The target is an unannotated protein from an Actinomycetota bacterium, and the sequence used here may be a single domain of it.

Target sequence: MVYAQSPPPNVGAREGDVVTITYNPARALVVVPAIQGLLITDATAQLAPLGLQLTISGKLNDPTIPINQIISQDPPANTEARSGSAVSVVVSGGAGDLVVPNIEGQVSSAAQQLLTTAPYNFVVTVVEEPSTTVEKGRAIRTDPVIGSPIGNAATITLVISSGSTKVLVPDVETMTEAEAQAALNSMGLVWEMRYVNVLSGDPNEGRVISQTQQPGTSVAPGSKVTLVVGRVTTP

The starting design is an 80-residue minibinder: MSKKEELLKALEEARKNGEEDVPAAELKFYNTKKGITYDVDFYKKEVQIIIRKGKDSSRLTIPLDEFKEYIDEIVKSIES

The two are predicted to dock like this:
């Protein structure tokens, strides 16, 4: 049920009229109740029988106190105040709008500790991803991204480097050209062919004599291995 | 119009046309079960809510730029 009305008019003096002077006795002293922890509407209801008013003087983010509950009051509880006076309160904004902290490059345990403790208290899901620029075991990024607005106790994904995706160069010496190419292809490597002259009947004819990357060398996917293969020149 | 919608409209009016000494909007609500009256006045910088029950009253003063955060609590108080 809603009505709209103007405030009552003030009584004012008119030219030539007697000014009405009202002397008010000192307002009664009342004991300020404890309103910490209450919502502002409940606190206002407690103050009404005492003639005390409520003013919100500030808001402070405190993730340990629910949003809109009173953190502090002035005057303090159990002190005296005159009826009609205001109790000023600071209200919790809860966690407020946090931002995802910059944990890039931190060791996974340190990043998780920062993200799971106050003020963030995030629920962290850890995933791993290869990286050529971030050392194994260190944070690459988060989702939501670093610097994004985020709420207290939100779920966040922390992406940790698993290191470089590396492949081992196979030993292709003495394989045929086709066998060597297949072995390199199965490892995600590429090749470049070089040929050297051998005599007809040479054990190296059509076979790999040398390779530019030693067997067992750890290389990036798509790395080039040069194969030196023996070939009989035509006369 | 819901009570929340009326409060939001009054808030917008105060943001556009509010003055320090004259309310841009005045709304009155009742909780008839509890006998409580809410007089809500919207000024340039604040909202003043006088909550009355019988002879007892108290004024709740909320900064205008924070008022929206309390609307659901206020409507719940009026309707409960």
């Amino acid at each position: 049920m809603v009505y709209a009305q103007s405030p009552p008019p003030n009584v004012g003096a008119r030219e030539g009229d007697v000014v009405t002077i009202t002397y008010n006795p000192a307002r009664a002293l009342v004991v300020v109740p404890a309103i910490q922890g209450l919502l502002i509407t409940d606190a206002t209801a407690q103050l009404a029988p005492l003639g005390l008013q409520l003013t919100i003087s500030g808001k402070l983010n405190d993730p340990t106190i629910p949003i809109n509950q009173i953190i502090s009051q002035d005057p303090p509880a159990n002190t005296e105040a005159r009826s009609g006076s205001a109790v000023s309160v600071v209200v919790s904004g809860g966690a407020g709008d946090l931002v995802v902290p910059n944990i890039e490059g931190q060791v996974s345990s340190a990043a998780q500790q920062l993200l799971t403790t106050a003020p963030y208290n995030f629920v962290v899901t850890v995933v791993e991803e290869p990286s050529t620029t971030v050392e194994k075991g260190r944070a690459i990024r988060t989702d939501p991204v670093i610097g994004s607005p985020i709420g207290n106790a939100a779920t966040i994904t922390l992406v940790i480097s698993s290191g470089s995706t590396k492949v081992l160069v196979p030993d292709v010496e003495t394989m045929t050209e086709a066998e060597a190419q297949a072995a390199l292809n199965s490892m995600g490597l590429v090749w470049e062919m070089r040929y050297v002259n051998v005599l007809s009947g040479d054990p190296n004819e059509g076979r790999v004599i040398s390779q530019t990357q030693q067997p067992g060398t750890s290389v990036a996917p798509g790395s080039k291995v040069t194969l030196v293969v023996g070939r009989v020149t035509t006369p | 119009m819901s009570k929340k919608e009326e409060l939001l409209k009054a808030l917008e009016e105060a943001r556009k046309n509010g003055e320090e000494d004259v309310p841009a909007a005045e709304l009155k609500f009742y909780n008839t079960k509890k006998g409580i009256t809410y007089d809500v006045d919207f000024y340039k910088k604040e909202v003043q809510i006088i909550i009355r029950k019988g002879k007892d009253s108290s004024r709740l003063t909320i900064p205008l730029d924070e008022f929206k955060e309390y609307i659901d609590e206020i409507v719940k108080s009026i309707e409960s």

The target's site comprises a helical stretch from I40 to P49, a neighbouring strand from Q53 to I56, and nearby residues including L39, L52, K59, N68 and V91. The binder lays its fourth strand along the target strand and rests its second helix beside it. All structures and binding outcomes described here come from computation, not from measurement. Each candidate mutates the binder and is compared with the parent sequence, the best design up to that point.

## S58E+L60I+E69D

S58E+L60I+E69D is predicted to bind more weakly, and it has no reliable modelled pose. In the parent's fourth strand, S58 touches target A48 and hydrogen-bonds to the backbone of target L52, while L60 sits against target I40 and L54. In the second helix, E69 forms a salt bridge with target K59. The mutations arrive together, so none can be singled out.

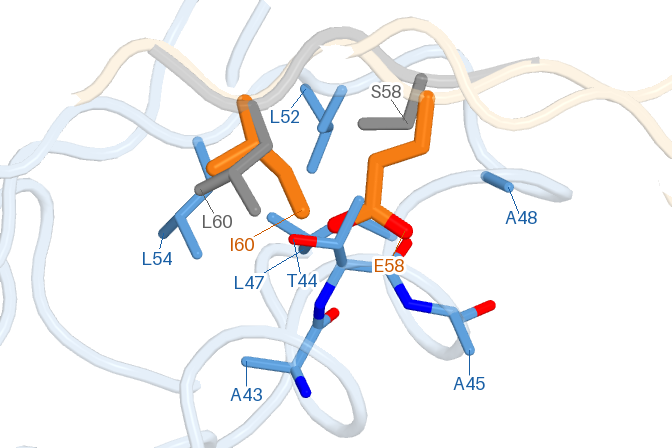
S58E and L60I laid onto the parent's pose near target T44, A48, L52 and L54, with old side chains gray, new ones orange and target residues blue. These views use one predicted model apiece and draw its polar contacts as dashes; the description keeps to bonds found in a majority of the models.

## R59A

Weaker binding is predicted for R59A, whose placement on the target is also uncertain. Binder R59, in the fourth strand, hydrogen-bonds through its backbone to target Q53 and L54. Alanine retains those backbone groups but favors strands less, so it may loosen the pairing.

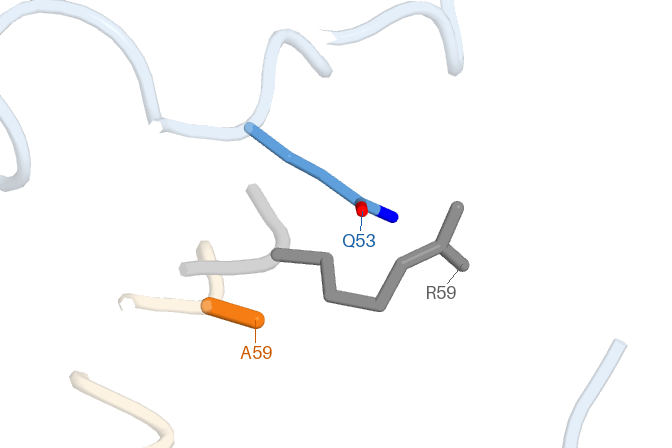
R59A beside target Q53.

## K28Y

The K28Y candidate is predicted to bind more weakly, with no dependable pose. Binder K28 lies in the first strand and only grazes target V2 and Y3. Such slight contacts do not explain the result.

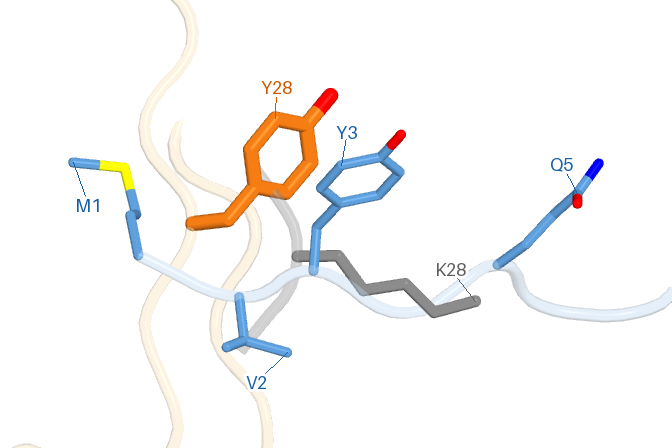
K28Y near target M1, V2, Y3 and Q5.

## D56E

D56E leaves predicted binding essentially unchanged, and the parent sequence is retained. Both acidic side chains rest against target A48 and P49, so the extra methylene appears to add little at this end of the binder's fourth strand.

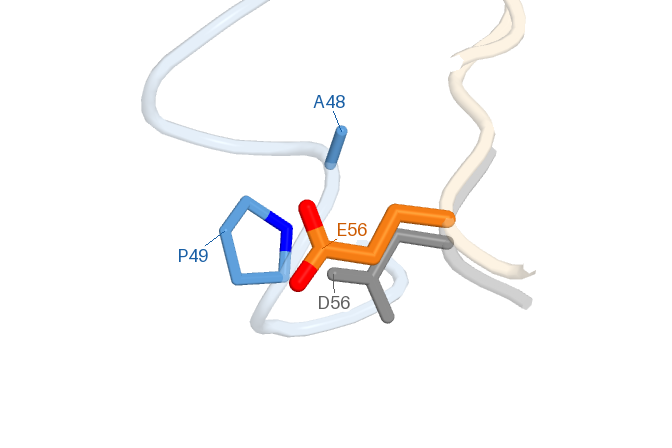
D56E beside target A48 and P49.

## E66Q

With E66Q, the design is predicted to bind more tightly and becomes the parent sequence. In the binder's second helix, glutamate only brushes target I56, and glutamine brushes I56 and G58. A neutral amide may be easier than a charge to accommodate beside this nonpolar surface, although the contacts are too faint to establish that.

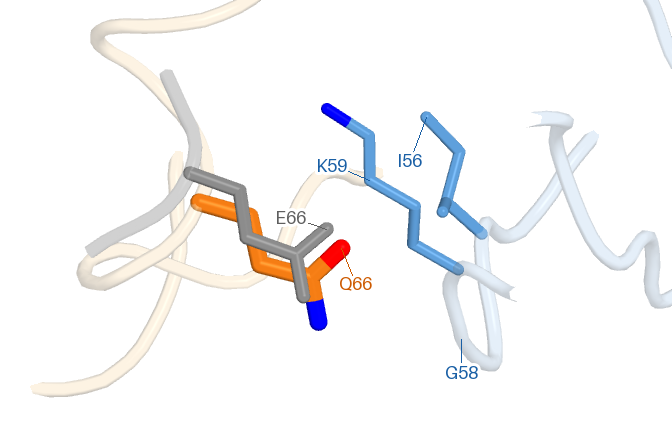
E66Q near target I56, G58 and K59.

## E69D

E69D on its own is predicted to bind more tightly and is carried forward. The shorter side chain gives up some packing against target K59 but keeps the salt bridge, and the residue's backbone gains a hydrogen bond to target N68. Aspartate may let the binder's helix settle more favorably. This suggests that S58E, L60I or both weakened the first candidate, though its parent differed.

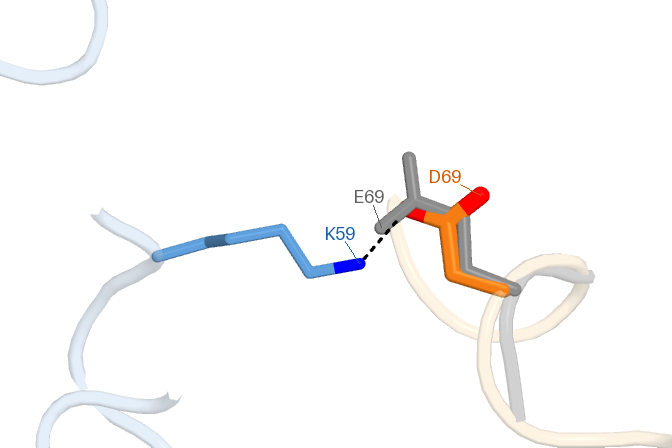
E69D beside target K59.

## Y70V

Y70V is predicted to bind much more weakly. From the binder's second helix, Y70 reaches target I40, I56, N68 and V91, whereas valine reaches only I40. The pose shifts, and binder D69 ends up near the like-charged target D97. Valine seems too small to fill this mostly hydrophobic pocket.

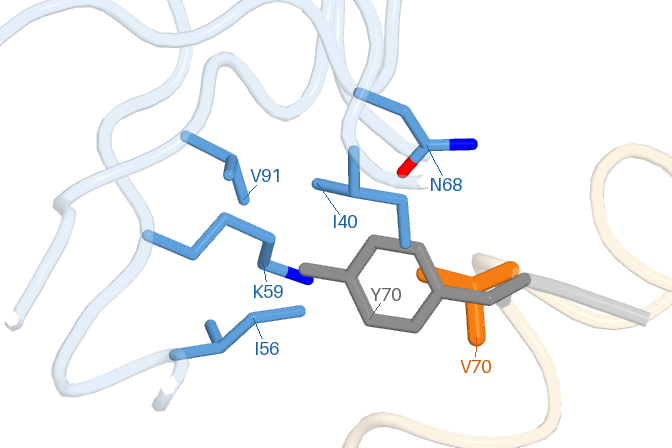
Y70V among target I40, I56, K59, N68 and V91.

## E20D+I51F+K76E

Tighter binding is predicted for E20D+I51F+K76E, and all three mutations enter the parent sequence. In the binder's third strand, I51 contacts target T44, and the larger phenylalanine covers T41 as well. Binder positions 20, in a loop, and 76, in the second helix, have no lasting target contact before or after. The broader cover of the target helix is a plausible cause, but this candidate does not isolate it.

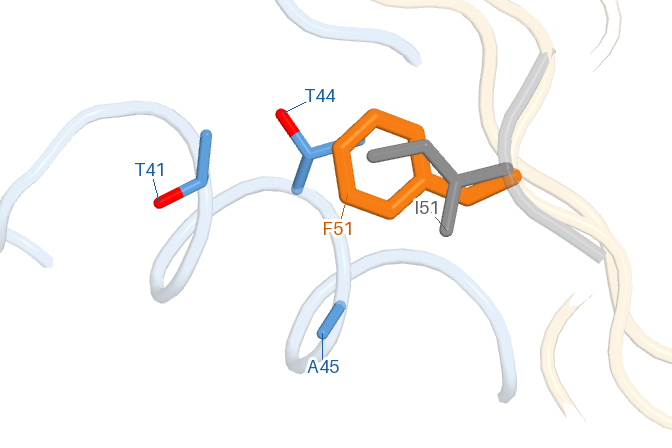
I51F beside target T41, T44 and A45, with the old binder laid onto the new pose.

## L60Q+D69W+E73I

L60Q+D69W+E73I is predicted to bind far more weakly and cannot be placed with confidence. L60Q puts a polar group where leucine meets target I40, T44 and L54. D69W removes the charge that pairs with target K59. E73I, in the second helix, removes a carboxylate that hydrogen-bonds to target T41 and the backbone of I40 and T41. Any of these could contribute.

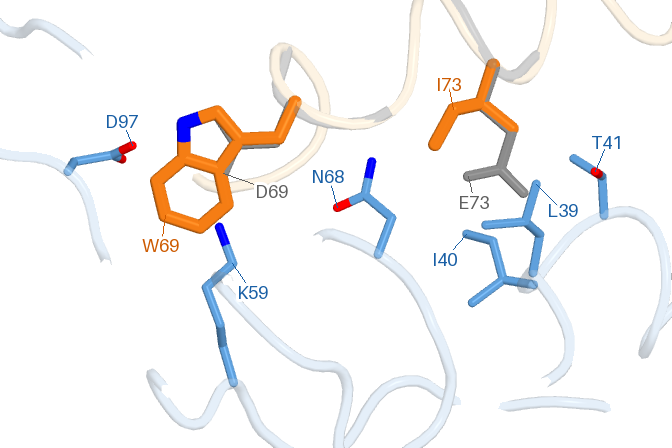
E73I and D69W laid onto the parent's pose near target L39, I40, T41, K59, N68 and D97.

## R59E

The R59E candidate is predicted to bind more weakly. Its backbone hydrogen bonds to target Q53 and L54 persist, but binder T61 loses contact with target T55. Since alanine also falls short, arginine may help hold the strand in position, although the contacts do not show how.

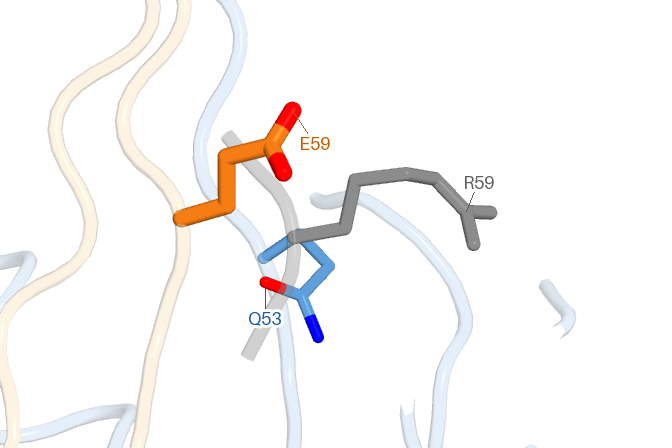
R59E beside target Q53.

## A25S

A25S is predicted to bind more tightly, and it joins the parent sequence. Neither side chain makes steady contact with the target from this position in the binder's first strand. The contacts therefore offer no explanation, and any effect is presumably indirect.

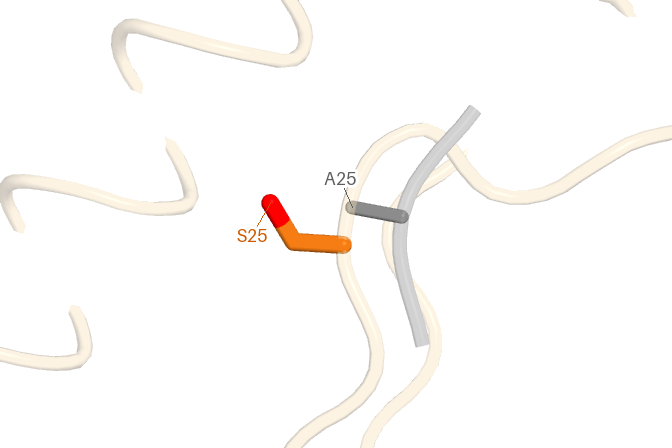
A25S, with no target residue close enough to be drawn.

## S58L

Much weaker binding is predicted for S58L. Binder S58 nestles against target T44, L47 and A48 and hydrogen-bonds to the backbone of L52. Leucine keeps that packing and adds target Q53, but loses the hydrogen bond. Binder F51, L60 and I62 also lose contact with target T41, T44 and I40, respectively, suggesting that the added bulk pries the surfaces apart.

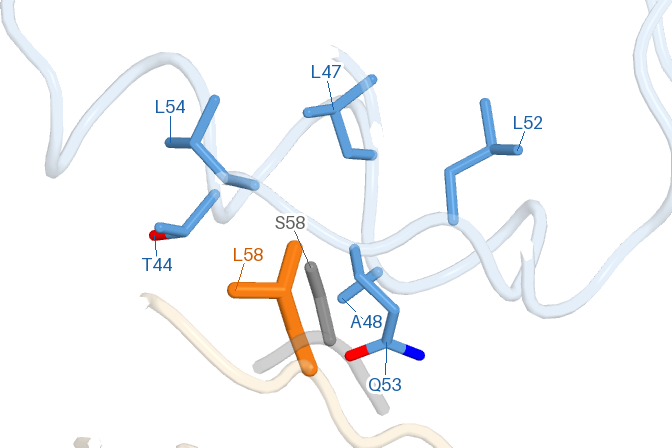
S58L among target T44, L47, A48, L52, Q53 and L54.

## F51N

F51N is predicted to bind more weakly. In the current parent, phenylalanine lies across target T41, T44 and A45, while the smaller, polar asparagine only skims T44. Binder S58 loses contact with target T44 and L47, and binder L60 with T44. This supports the inference that a large nonpolar group here steadies the binder against the target helix.

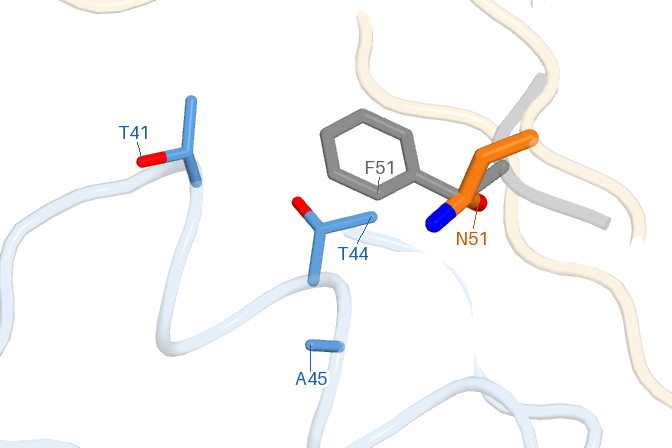
F51N beside target T41, T44 and A45.

## Y70H

With Y70H, the design is predicted to bind far more weakly, and no trustworthy pose emerges. Histidine is aromatic, but it is smaller and more polar than tyrosine. It probably makes a poor match for the pocket formed by target I40, I56, N68 and V91.

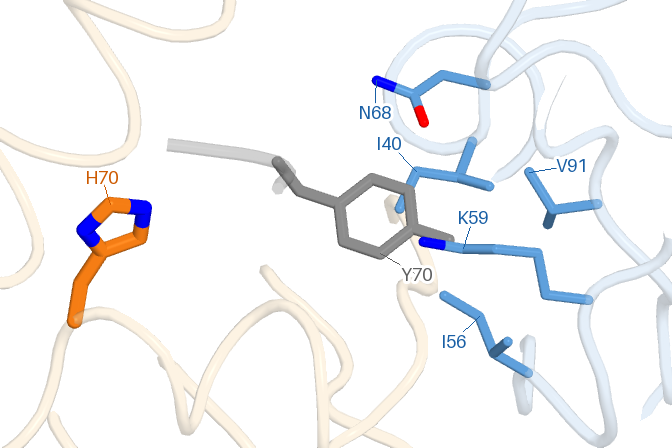
Y70H laid onto the parent's pose among target I40, I56, K59, N68 and V91.

## Y70F

Y70F is predicted to bind more weakly, though the drop is smaller than with valine or histidine. Phenylalanine retains the contacts with target I40, I56, N68 and V91, while binder S58 loses contact with target L47. The large ring thus seems to supply much of tyrosine's contribution. The hydroxyl appears to help too, although no hydrogen bond to the target accounts for this.

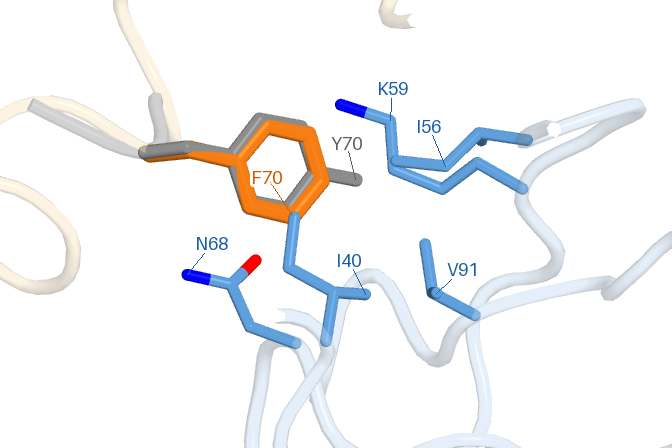
Y70F among target I40, I56, K59, N68 and V91.

## E73H

E73H is predicted to bind about as tightly as the parent sequence and is not adopted. Histidine keeps the hydrogen bond to target T41 and adds packing against I40 and N68, but loses the bonds to the backbone of I40 and T41. Binder R59 and L60 gain contact with target Q53 and I56, respectively. Binder L60 and I62 lose contact with target I40, and binder D69 loses its bond to target N68. The gains and losses appear to cancel.

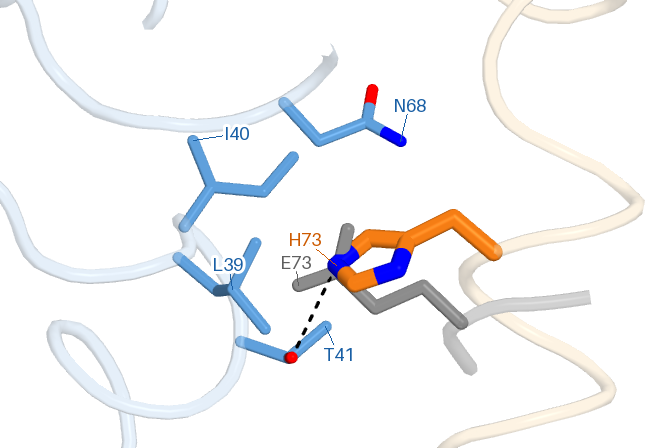
E73H beside target L39, I40, T41 and N68.

## The resulting design

The best design overall carries E20D+A25S+I51F+E66Q+E69D+K76E. It is predicted to bind far more tightly than the starting design, and its interface is modelled with confidence.

Final sequence: MSKKEELLKALEEARKNGEDDVPASELKFYNTKKGITYDVDFYKKEVQIIFRKGKDSSRLTIPLDQFKDYIDEIVESIES

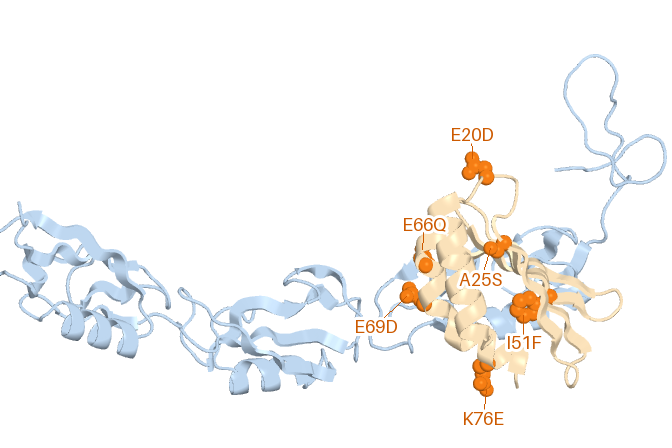
The whole final complex, with the target pale blue, the binder pale orange and side chains that differ from the start as orange spheres.

## What the predictions favor

The predictions favor a binder strand that pairs, through the backbones of R59 and T61, with target Q53 to I56. Arginine is preferred to alanine or glutamate at binder position 59. Nonpolar L60, I62 and P63 cover the target patch formed by I40, L54 and I56. Binder position 58 suits a small side chain that can hydrogen-bond to the backbone of target L52, and position 51 suits a large nonpolar group over target T41, T44 and A45.

In the binder's second helix, tyrosine is favored at position 70 to fill the pocket between target I40, I56, N68 and V91. A short acidic side chain at 69 pairs with target K59, and glutamine is preferred to glutamate at 66. Binder position 73 accepts glutamate or histidine, both of which hydrogen-bond to target T41.

The predictions argue against bulk at binder position 58, a small polar residue at 51, and a smaller or more polar side chain at 70. They also disfavor tyrosine at 28, for reasons the contacts leave unclear.